Student: What surface does this nanobody cover on its target, a carrier domain-containing protein from Alkalilimnicola ehrlichii? Here are the sequences.

Target: MYVAPRNPTEERIAALWQELLNVEKVGVYDNFFQVGGNSLIASRLLYRIHDVFEVELPLSQLFEATTVAAIAEMVEEQILREVDALSEHEAEALVD

Starting binder: QVQLVESGGGSVQAGGSLRLSCAASGRTGDPPTMAWFRQAPGKERENVAVIAVLVGRAYYAESVKGRFTISRDNAKNTVYLQMNSLKPEDTAVYYCAASTSVIGGMYRASGYDYWGQGTQVTVSS

This is the structural model for those sequences.
């Protein structure tokens, strides 16, 4: 069942999948390897994720987190860790 | 290229409020990090607030905590700075800044790639 990207991180990751796999639509629960992904394309995806989000994910994690939704969670967690380590400012959550 | 246009600056008495706006436009899409900086005469430009859109967080300088609020209208790619309980020491030129770097930048000006022209905020006693 197709579930569209639900937040900006999922939107950006889904866009990368669309580009790399040459597909029009990517659901956030689609399995990368079942929709045409392979290890070469996975390596390019991880390079693009590093380029876009400035986080480094090892290839082995893609085999455990094979969906846009799962990758987005990992990316967001890493960003928070790095931002919190760098900030001298007080953090506040944005209003939903 | 991203273009940033600030508005909402002006003069106000101490204790008053102002709301600054920063509209981002250009070829590239939404910058993941936007911030407000300010520079008073004879001082270095300093960070006031940061919005890290991808992780839903706002960060504030200690000097403005509790008084200023940064927010974003995702549909319009516009960032706001609501400034309440203004003090004379808040007098400065306020700059909107944007970075394509998700993690870099934050409170450091060197991490921001795009800057607005600045808008003057003057708080009289």
């Amino acid at each position: 069942m197709y579930v569209a990207p639900r937040n900006p991180t999922e939107e950006r990751i889904a866009a990368l999948w669309q580009e790399l796999l040459n597909v029009e639509k990517v659901g956030v629960y689609d399995n990368f390897f079942q929709v045409g992904g392979n290890s070469l394309i996975a390596s390019r995806l991880l390079y693009r994720i590093h380029d876009v989000f400035e986080v480094e994910l090892p290839l082995s994690q893609l085999f455990e987190a094979t969906t846009v939704a799962a990758i987005a969670e990992m990316v967001e967690e890493q960003i928070l860790r790095e931002v919190d380590a760098l900030s001298e400012h007080e953090a506040e959550a944005l209003v939903d | 290229q991203v273009q940033l246009v600030e508005s909402g600056g002006g003069s106000v008495q101490a204790g008053g409020s102002l709301r600054l706006s920063c509209a981002a436009s250009g070829r590239t899409g939404d910058p993941p990090t936007m911030a407000w900086f300010r520079q008073a005469p004879g001082k270095e430009r300093e960070n006031v607030a940061v919005i890290a859109v991808l992780v839903g967080r706002a960060y504030y300088a200690e000097s403005v905590k509790g008084r200023f609020t940064i927010s974003r209208d995702n549909a319009k790619n516009t960032v706001y700075l609501q400034m309440n309980s203004l003090k004379p020491e808040d007098t400065a030129v306020y700059y909107c800044a944007a970075s394509t770097s998700v993690i870099g930048g934050m409170y450091r000006a060197s991490g921001y790639d795009y800057w607005g022209q600045g808008t003057q905020v003057t708080v009289s006693s």

Tutor: A largely helical surface, taking in the target's Thr9 and Arg12, Phe53 and Glu54, and a stretch from Glu76 to Leu94 that mixes greasy and acidic side chains. Numbering is sequential along each chain, with no antibody scheme. All structures and binding effects here are computed, and would take experiments to confirm. Each round mutates the template, meaning the best design so far.

Student: With valine in place of Ala58 and phenylalanine in place of Tyr59, the binder matches the template. True or false?

Tutor: False; it is predicted to bind worse. In CDR2, Ala58 makes a backbone hydrogen bond with target Glu92, and Tyr59 rests on target Val83, Ser87 and Ala91. The variant has no reliable placement, so neither mutation can be singled out.

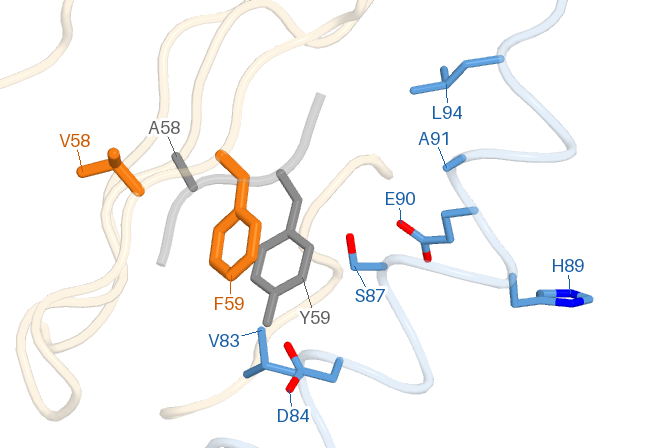
Valine in place of Ala58 and phenylalanine in place of Tyr59 near target Val83, Ser87 and Ala91, with old side chains gray, new ones orange and target residues blue. These views use one predicted model apiece and draw its polar contacts as dashes; the text counts only contacts that most of the models share.

Student: Is leucine in place of Pro31, with asparagine in place of Met106, worth pursuing?

Tutor: No, predicted binding is worse. Pro31 in CDR1 has no lasting contact, while Met106 in CDR3 leans on target Val83. A polar amide may suit that greasy spot poorly, but the pose is uncertain and both positions change.

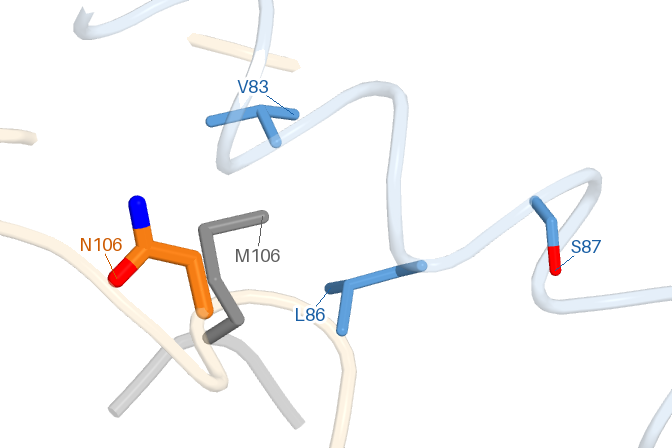
Asparagine in place of Met106, near target Val83, Leu86 and Ser87.

Student: Would methionine in place of Tyr59 strengthen the grip?

Tutor: No, predicted binding stays roughly where it is. Methionine still covers target Val83 and Ser87, losing only Ala91, so the ring seems dispensable here. The template keeps tyrosine.

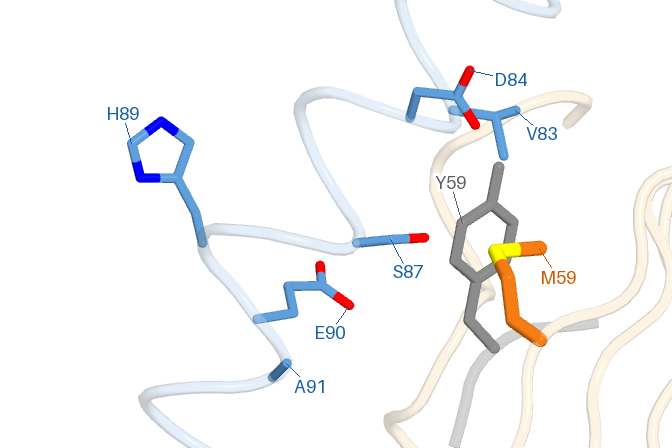
Methionine in place of Tyr59, near target Val83, Ser87 and Ala91.

Student: Does leucine in place of Pro31, by itself, weaken or strengthen the grip?

Tutor: It weakens the predicted grip, and leaves no trustworthy pose. The proline has no steady contact to lose, so contacts don't explain this. Its rigid ring may help shape CDR1.

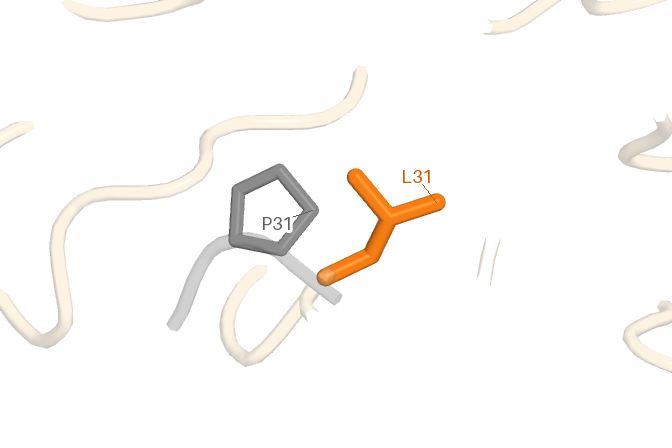
Leucine in place of Pro31, with no target residue close enough to draw.

Student: How would you classify leucine in place of Pro31 with methionine in place of Pro32: enhancing, neutral or detrimental?

Tutor: Enhancing, by prediction, and this becomes the template. Neither proline holds the target steadily, but now the Leu31 backbone hydrogen-bonds to target Arg12 and Met32 lies against target Phe53. The pose shifts: the binder's Gly29 and Met106 gain backbone bonds to target Arg12 and Glu90, while its Val102 trades target Phe53 and Ile79 for Val83. Since leucine alone fares worse, the gain needs Met32, alone or in partnership.

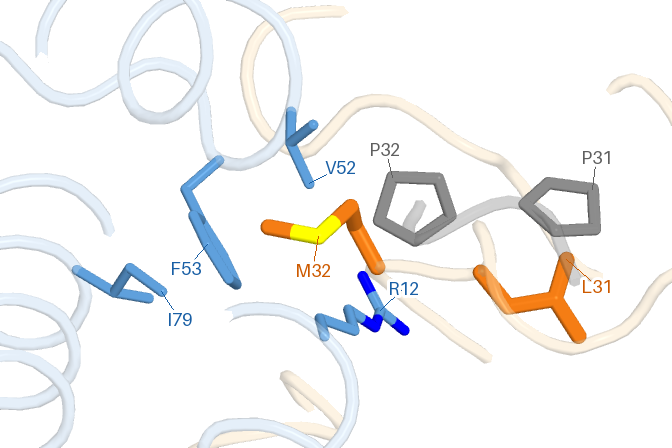
Leucine in place of Pro31 and methionine in place of Pro32, near target Arg12, Val52, Phe53 and Ile79.

Student: Does threonine in place of Ser101 favour binding or disfavour it?

Tutor: The prediction disfavours it. Ser101 in CDR3 hydrogen-bonds to target Glu54, whereas threonine merely touches it, and the binder's Tyr107 loses target Ala91. The extra methyl may keep the hydroxyl from lining up.

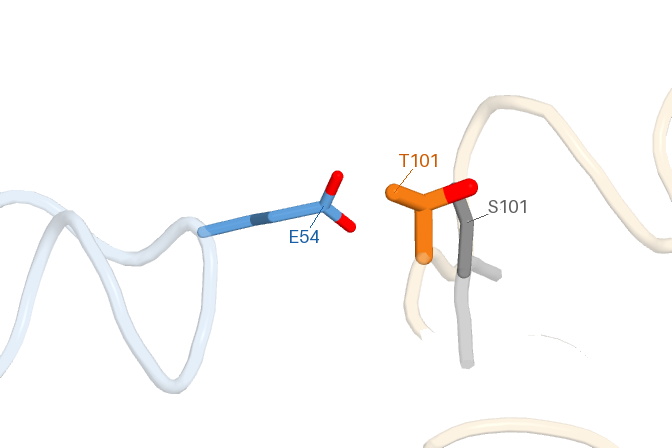
Threonine in place of Ser101, beside target Glu54.

Student: Glutamate in place of Gly29, with lysine in place of Ser101, leaves binding about equal. True or false?

Tutor: False; modelled binding is worse. Position 29 loses its backbone bond to target Arg12, and lysine lies against target Glu54 without serine's hydrogen bond. The pose moves, and the binder's Leu31 and Leu54 also let go of that arginine. Both charges look complementary on paper, yet neither forms a salt bridge.

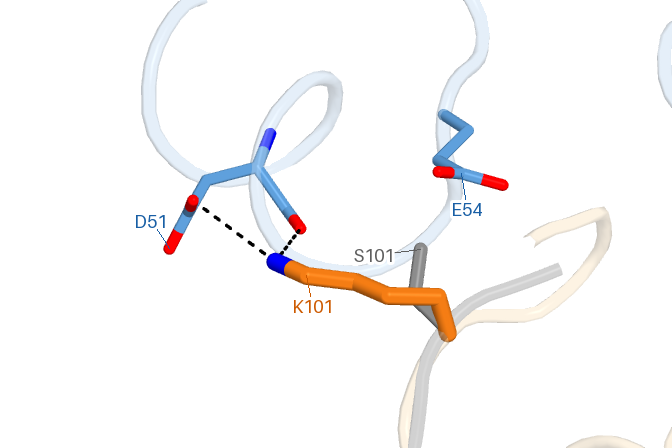
Lysine in place of Ser101 near target Asp51 and Glu54, with the old binder laid onto the new pose.

Student: Is alanine in place of Leu54, with asparagine in place of Ser101, worth following up?

Tutor: No, it is predicted to bind far worse, with no dependable pose. Leu54 in CDR2 nestles against target Pro8, Arg12 and Phe53, which alanine is probably too short to span. Ser101's bond to target Glu54 is also at stake, so the cause is unresolved.

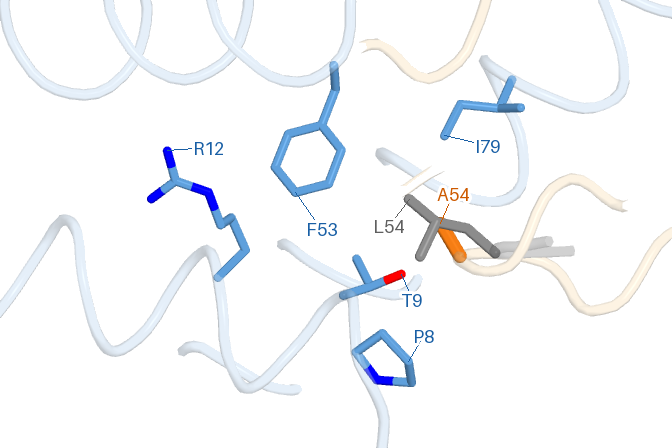
Alanine in place of Leu54, near target Pro8, Arg12 and Phe53.

Student: Would asparagine in place of Asp30, with histidine in place of Tyr59, tighten the hold?

Tutor: No, the computed hold is about the same. Either residue at 30 only grazes target Arg12. Histidine gives up tyrosine's contact with target Val83 and hydrogen bond to Asp84, but bonds to Ser87, while the binder's Arg57 picks up Val83. These exchanges may cancel, and the template stays.

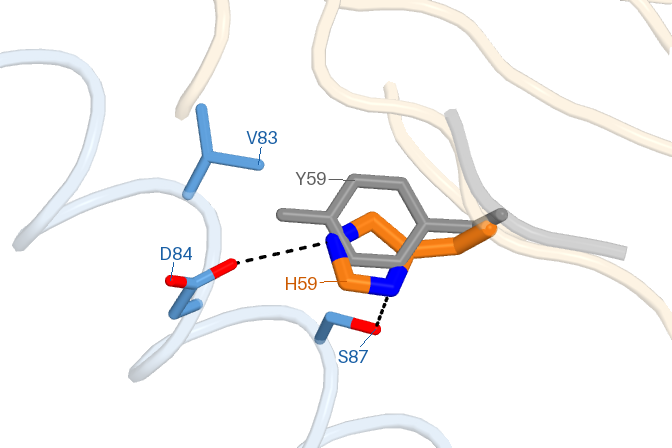
Histidine in place of Tyr59, near target Val83, Asp84 and Ser87.

Student: Does serine in place of Leu54 loosen or tighten the grip?

Tutor: It greatly loosens the predicted grip, and no convincing pose remains. This time the mutation stands alone. A small polar side chain presumably cannot replace leucine's hydrophobic fit against target Pro8, Phe53 and the stem of Arg12.

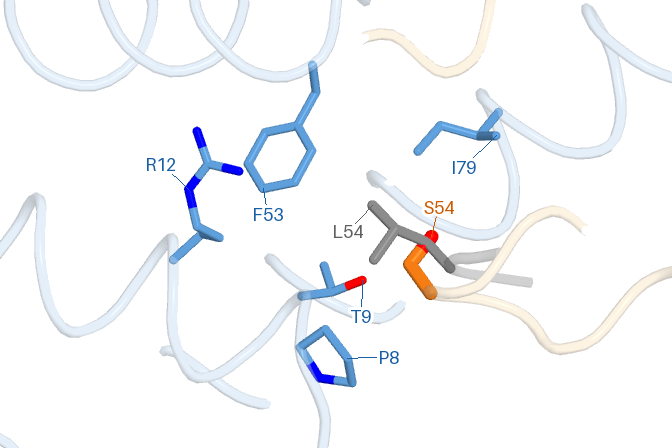
Serine in place of Leu54, near target Pro8, Arg12 and Phe53.

Student: Is leucine in place of Ile103, with aspartate in place of Tyr107, enhancing, neutral or detrimental?

Tutor: Detrimental to predicted affinity. In CDR3, position 103 swaps target Glu54 for Leu86. Tyr107 spreads across target Ser87, Glu90, Ala91 and Leu94, hydrogen-bonding to the first two, whereas aspartate just puts a negative charge near Glu90. Lost coverage and repulsion are plausible causes, though leucine may contribute.

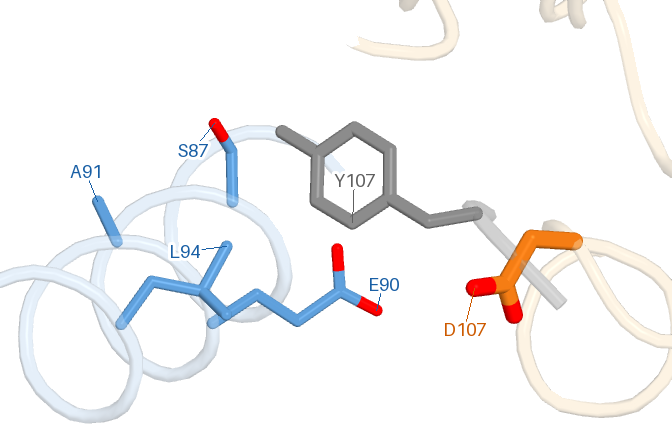
Aspartate in place of Tyr107, near target Ser87, Glu90, Ala91 and Leu94.

Student: Does isoleucine in place of Met32, with glutamine in place of Tyr59, help or hinder?

Tutor: It hinders predicted binding severely. The template has Met32 on target Phe53 and Tyr59 at target Val83, Asp84 and Ser87, but the variant cannot be placed with confidence. Branched isoleucine might fit CDR1 poorly, although this pair cannot establish that.

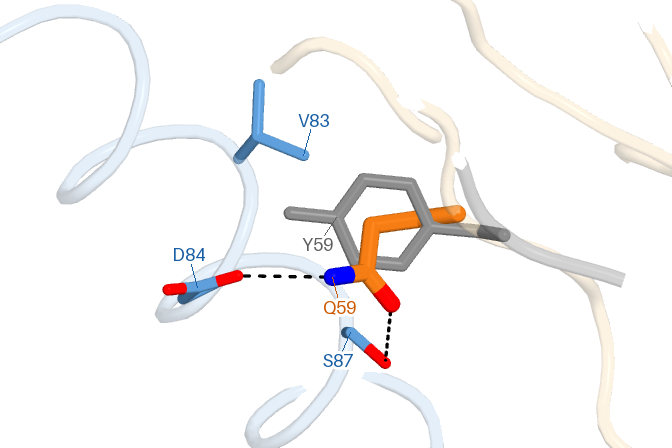
Glutamine in place of Tyr59, near target Val83, Asp84 and Ser87.

Student: With serine in place of Gly105, variant and template bind about equally. True or false?

Tutor: True, as modelled. Glycine in CDR3 just brushes target Glu90; serine hydrogen-bonds to it, and the binder's Met106 gains target Ser87. The new bond may only repay the cost of displacing water. Glycine stays.

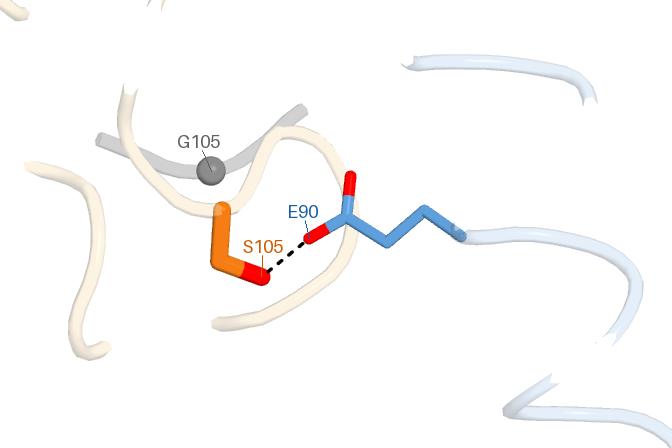
Serine in place of Gly105, beside target Glu90.

Student: Is glutamine in place of Ala52, with serine in place of Tyr59, worth taking forward?

Tutor: Not for binding, which is predicted to be essentially unchanged. Position 52 in CDR2 moves from target Val83 to Ile79, and serine hydrogen-bonds to Ser87 but gives up Val83 and Asp84. The binder's Val102 gains target Phe53, Glu54 and Ile79, perhaps offsetting contacts lost by its Leu31, Met32 and Leu54.

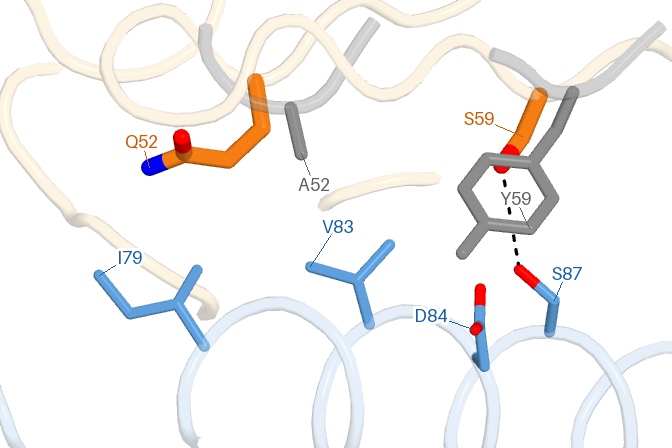
Glutamine in place of Ala52 and serine in place of Tyr59, near target Ile79, Val83, Asp84 and Ser87.

Student: Would alanine in place of Leu31, with lysine in place of Arg108, improve the grip?

Tutor: No, the expected grip is weaker. Position 31 loses its backbone bond to target Arg12, and position 108 in CDR3 its faint touch on target Ala93 and Leu94. The binder's Leu54, Ile103 and Met106 shed contacts too, suggesting that the loops resettle, though either mutation could be responsible.

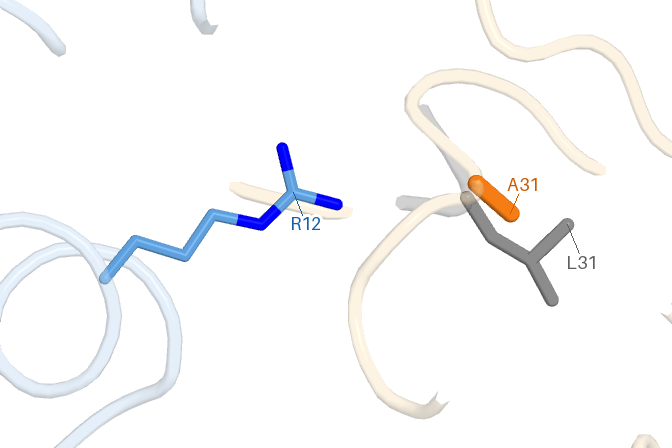
Alanine in place of Leu31, near target Arg12.

Student: Does tryptophan in place of Gly29 weaken or strengthen the hold?

Tutor: It strengthens the predicted hold greatly, giving a new template. Glycine's backbone bond to target Arg12 disappears, and tryptophan makes no lasting target contact. Its neighbours engage that arginine instead: Arg27 through a backbone hydrogen bond, Asp30 through a salt bridge, and Leu31 by packing in place of its former bond. Meanwhile the binder's Met32 leaves target Phe53, and its Leu54 leaves Arg12. I infer that the bulky ring reshapes CDR1 in a way the earlier glutamate variant does not.

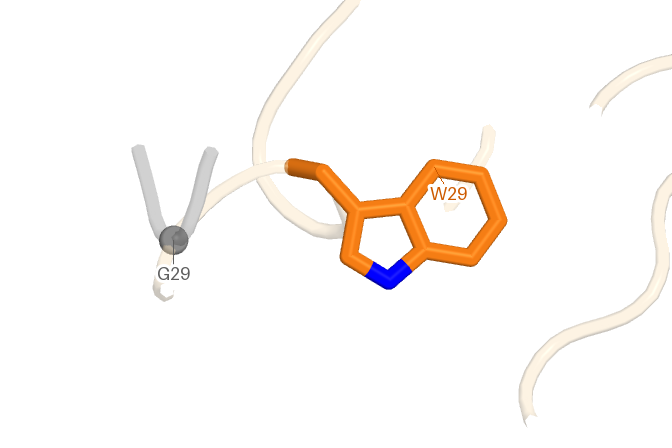
Tryptophan in place of Gly29, with the old binder laid onto the new pose and no target residue close enough to draw.

Student: How would you class phenylalanine in place of Arg27 with methionine in place of Tyr59?

Tutor: As detrimental in the prediction. Position 27 loses its backbone bond and only skims target Arg12. Methionine keeps target Val83 and Ser87 but lacks tyrosine's hydrogen bonds to the side chain and backbone of Asp84. It is tolerated earlier, but on a different template, so either mutation could matter here.

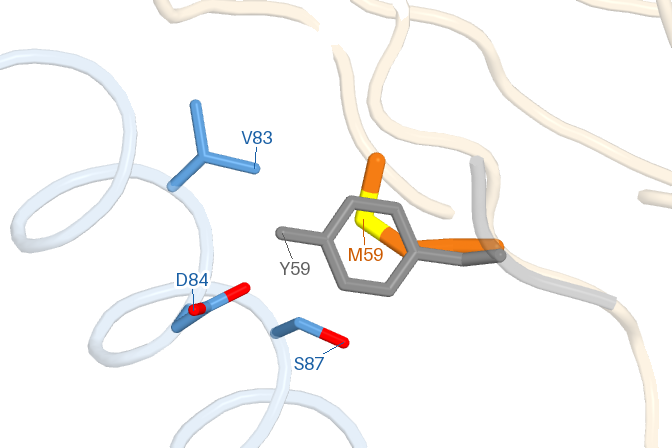
Methionine in place of Tyr59, near target Val83, Asp84 and Ser87.

Student: Does valine in place of Leu54, with histidine in place of Ser101, favour binding or disfavour it?

Tutor: It strongly disfavours predicted binding, leaving no credible pose. In this template Leu54 sits against target Pro8 and Phe53, while Ser101 hardly reaches target Glu54. Valine may be too short, in keeping with the alanine and serine variants, but histidine's share is unknown.

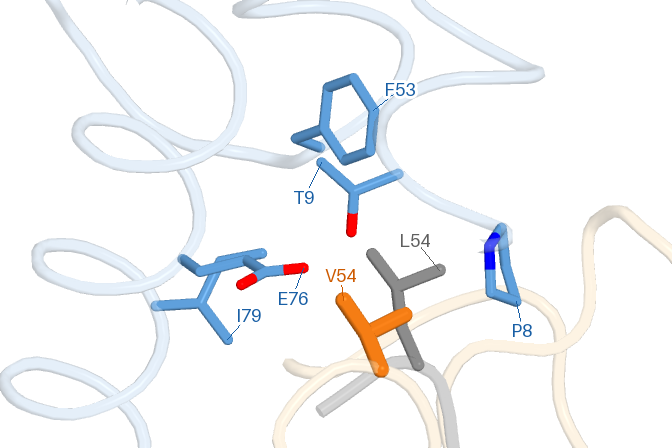
Valine in place of Leu54, near target Pro8, Thr9 and Phe53.

Student: Which design comes out best overall?

Tutor: The one with tryptophan in place of Gly29, leucine in place of Pro31 and methionine in place of Pro32. It is predicted to bind far better than the start, with moderate confidence in its interface.

Final binder: QVQLVESGGGSVQAGGSLRLSCAASGRTWDLMTMAWFRQAPGKERENVAVIAVLVGRAYYAESVKGRFTISRDNAKNTVYLQMNSLKPEDTAVYYCAASTSVIGGMYRASGYDYWGQGTQVTVSS

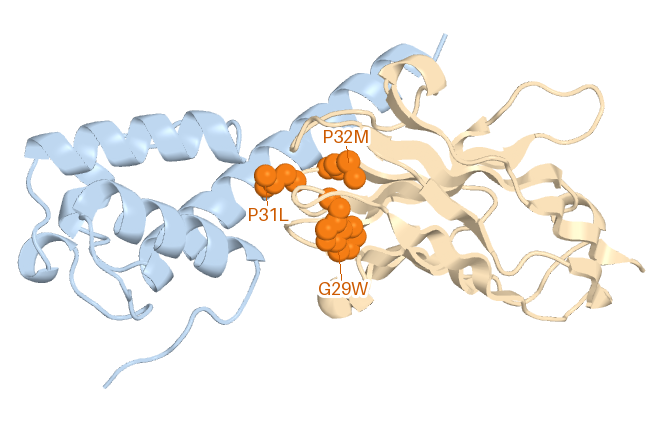
The whole final complex, with the target pale blue, the binder pale orange and side chains that differ from the start as orange spheres.

Student: So what does this target want from a binder?

Tutor: The predictions favour a CDR1 that surrounds target Arg12 with a backbone bond from Arg27, an acid at 30 and leucine at 31, apparently supported by Trp29 and Met32.

They also favour hydrophobic cover: the binder's Leu54 on target Pro8 and Phe53, and its Val55, Val102 and Ile103 around target Ile79. Further along, the binder's Met106 and Tyr107 cover target Ser87 and Glu90. Target Asp84 takes a salt bridge from the binder's Arg57 and hydrogen bonds from its Tyr59, although several replacements at 59 are tolerated on earlier templates.

In the binder, they argue against shrinking Leu54, enlarging Ser101 or removing Pro31 alone with leucine, and probably against an acid at 107, facing target Glu90.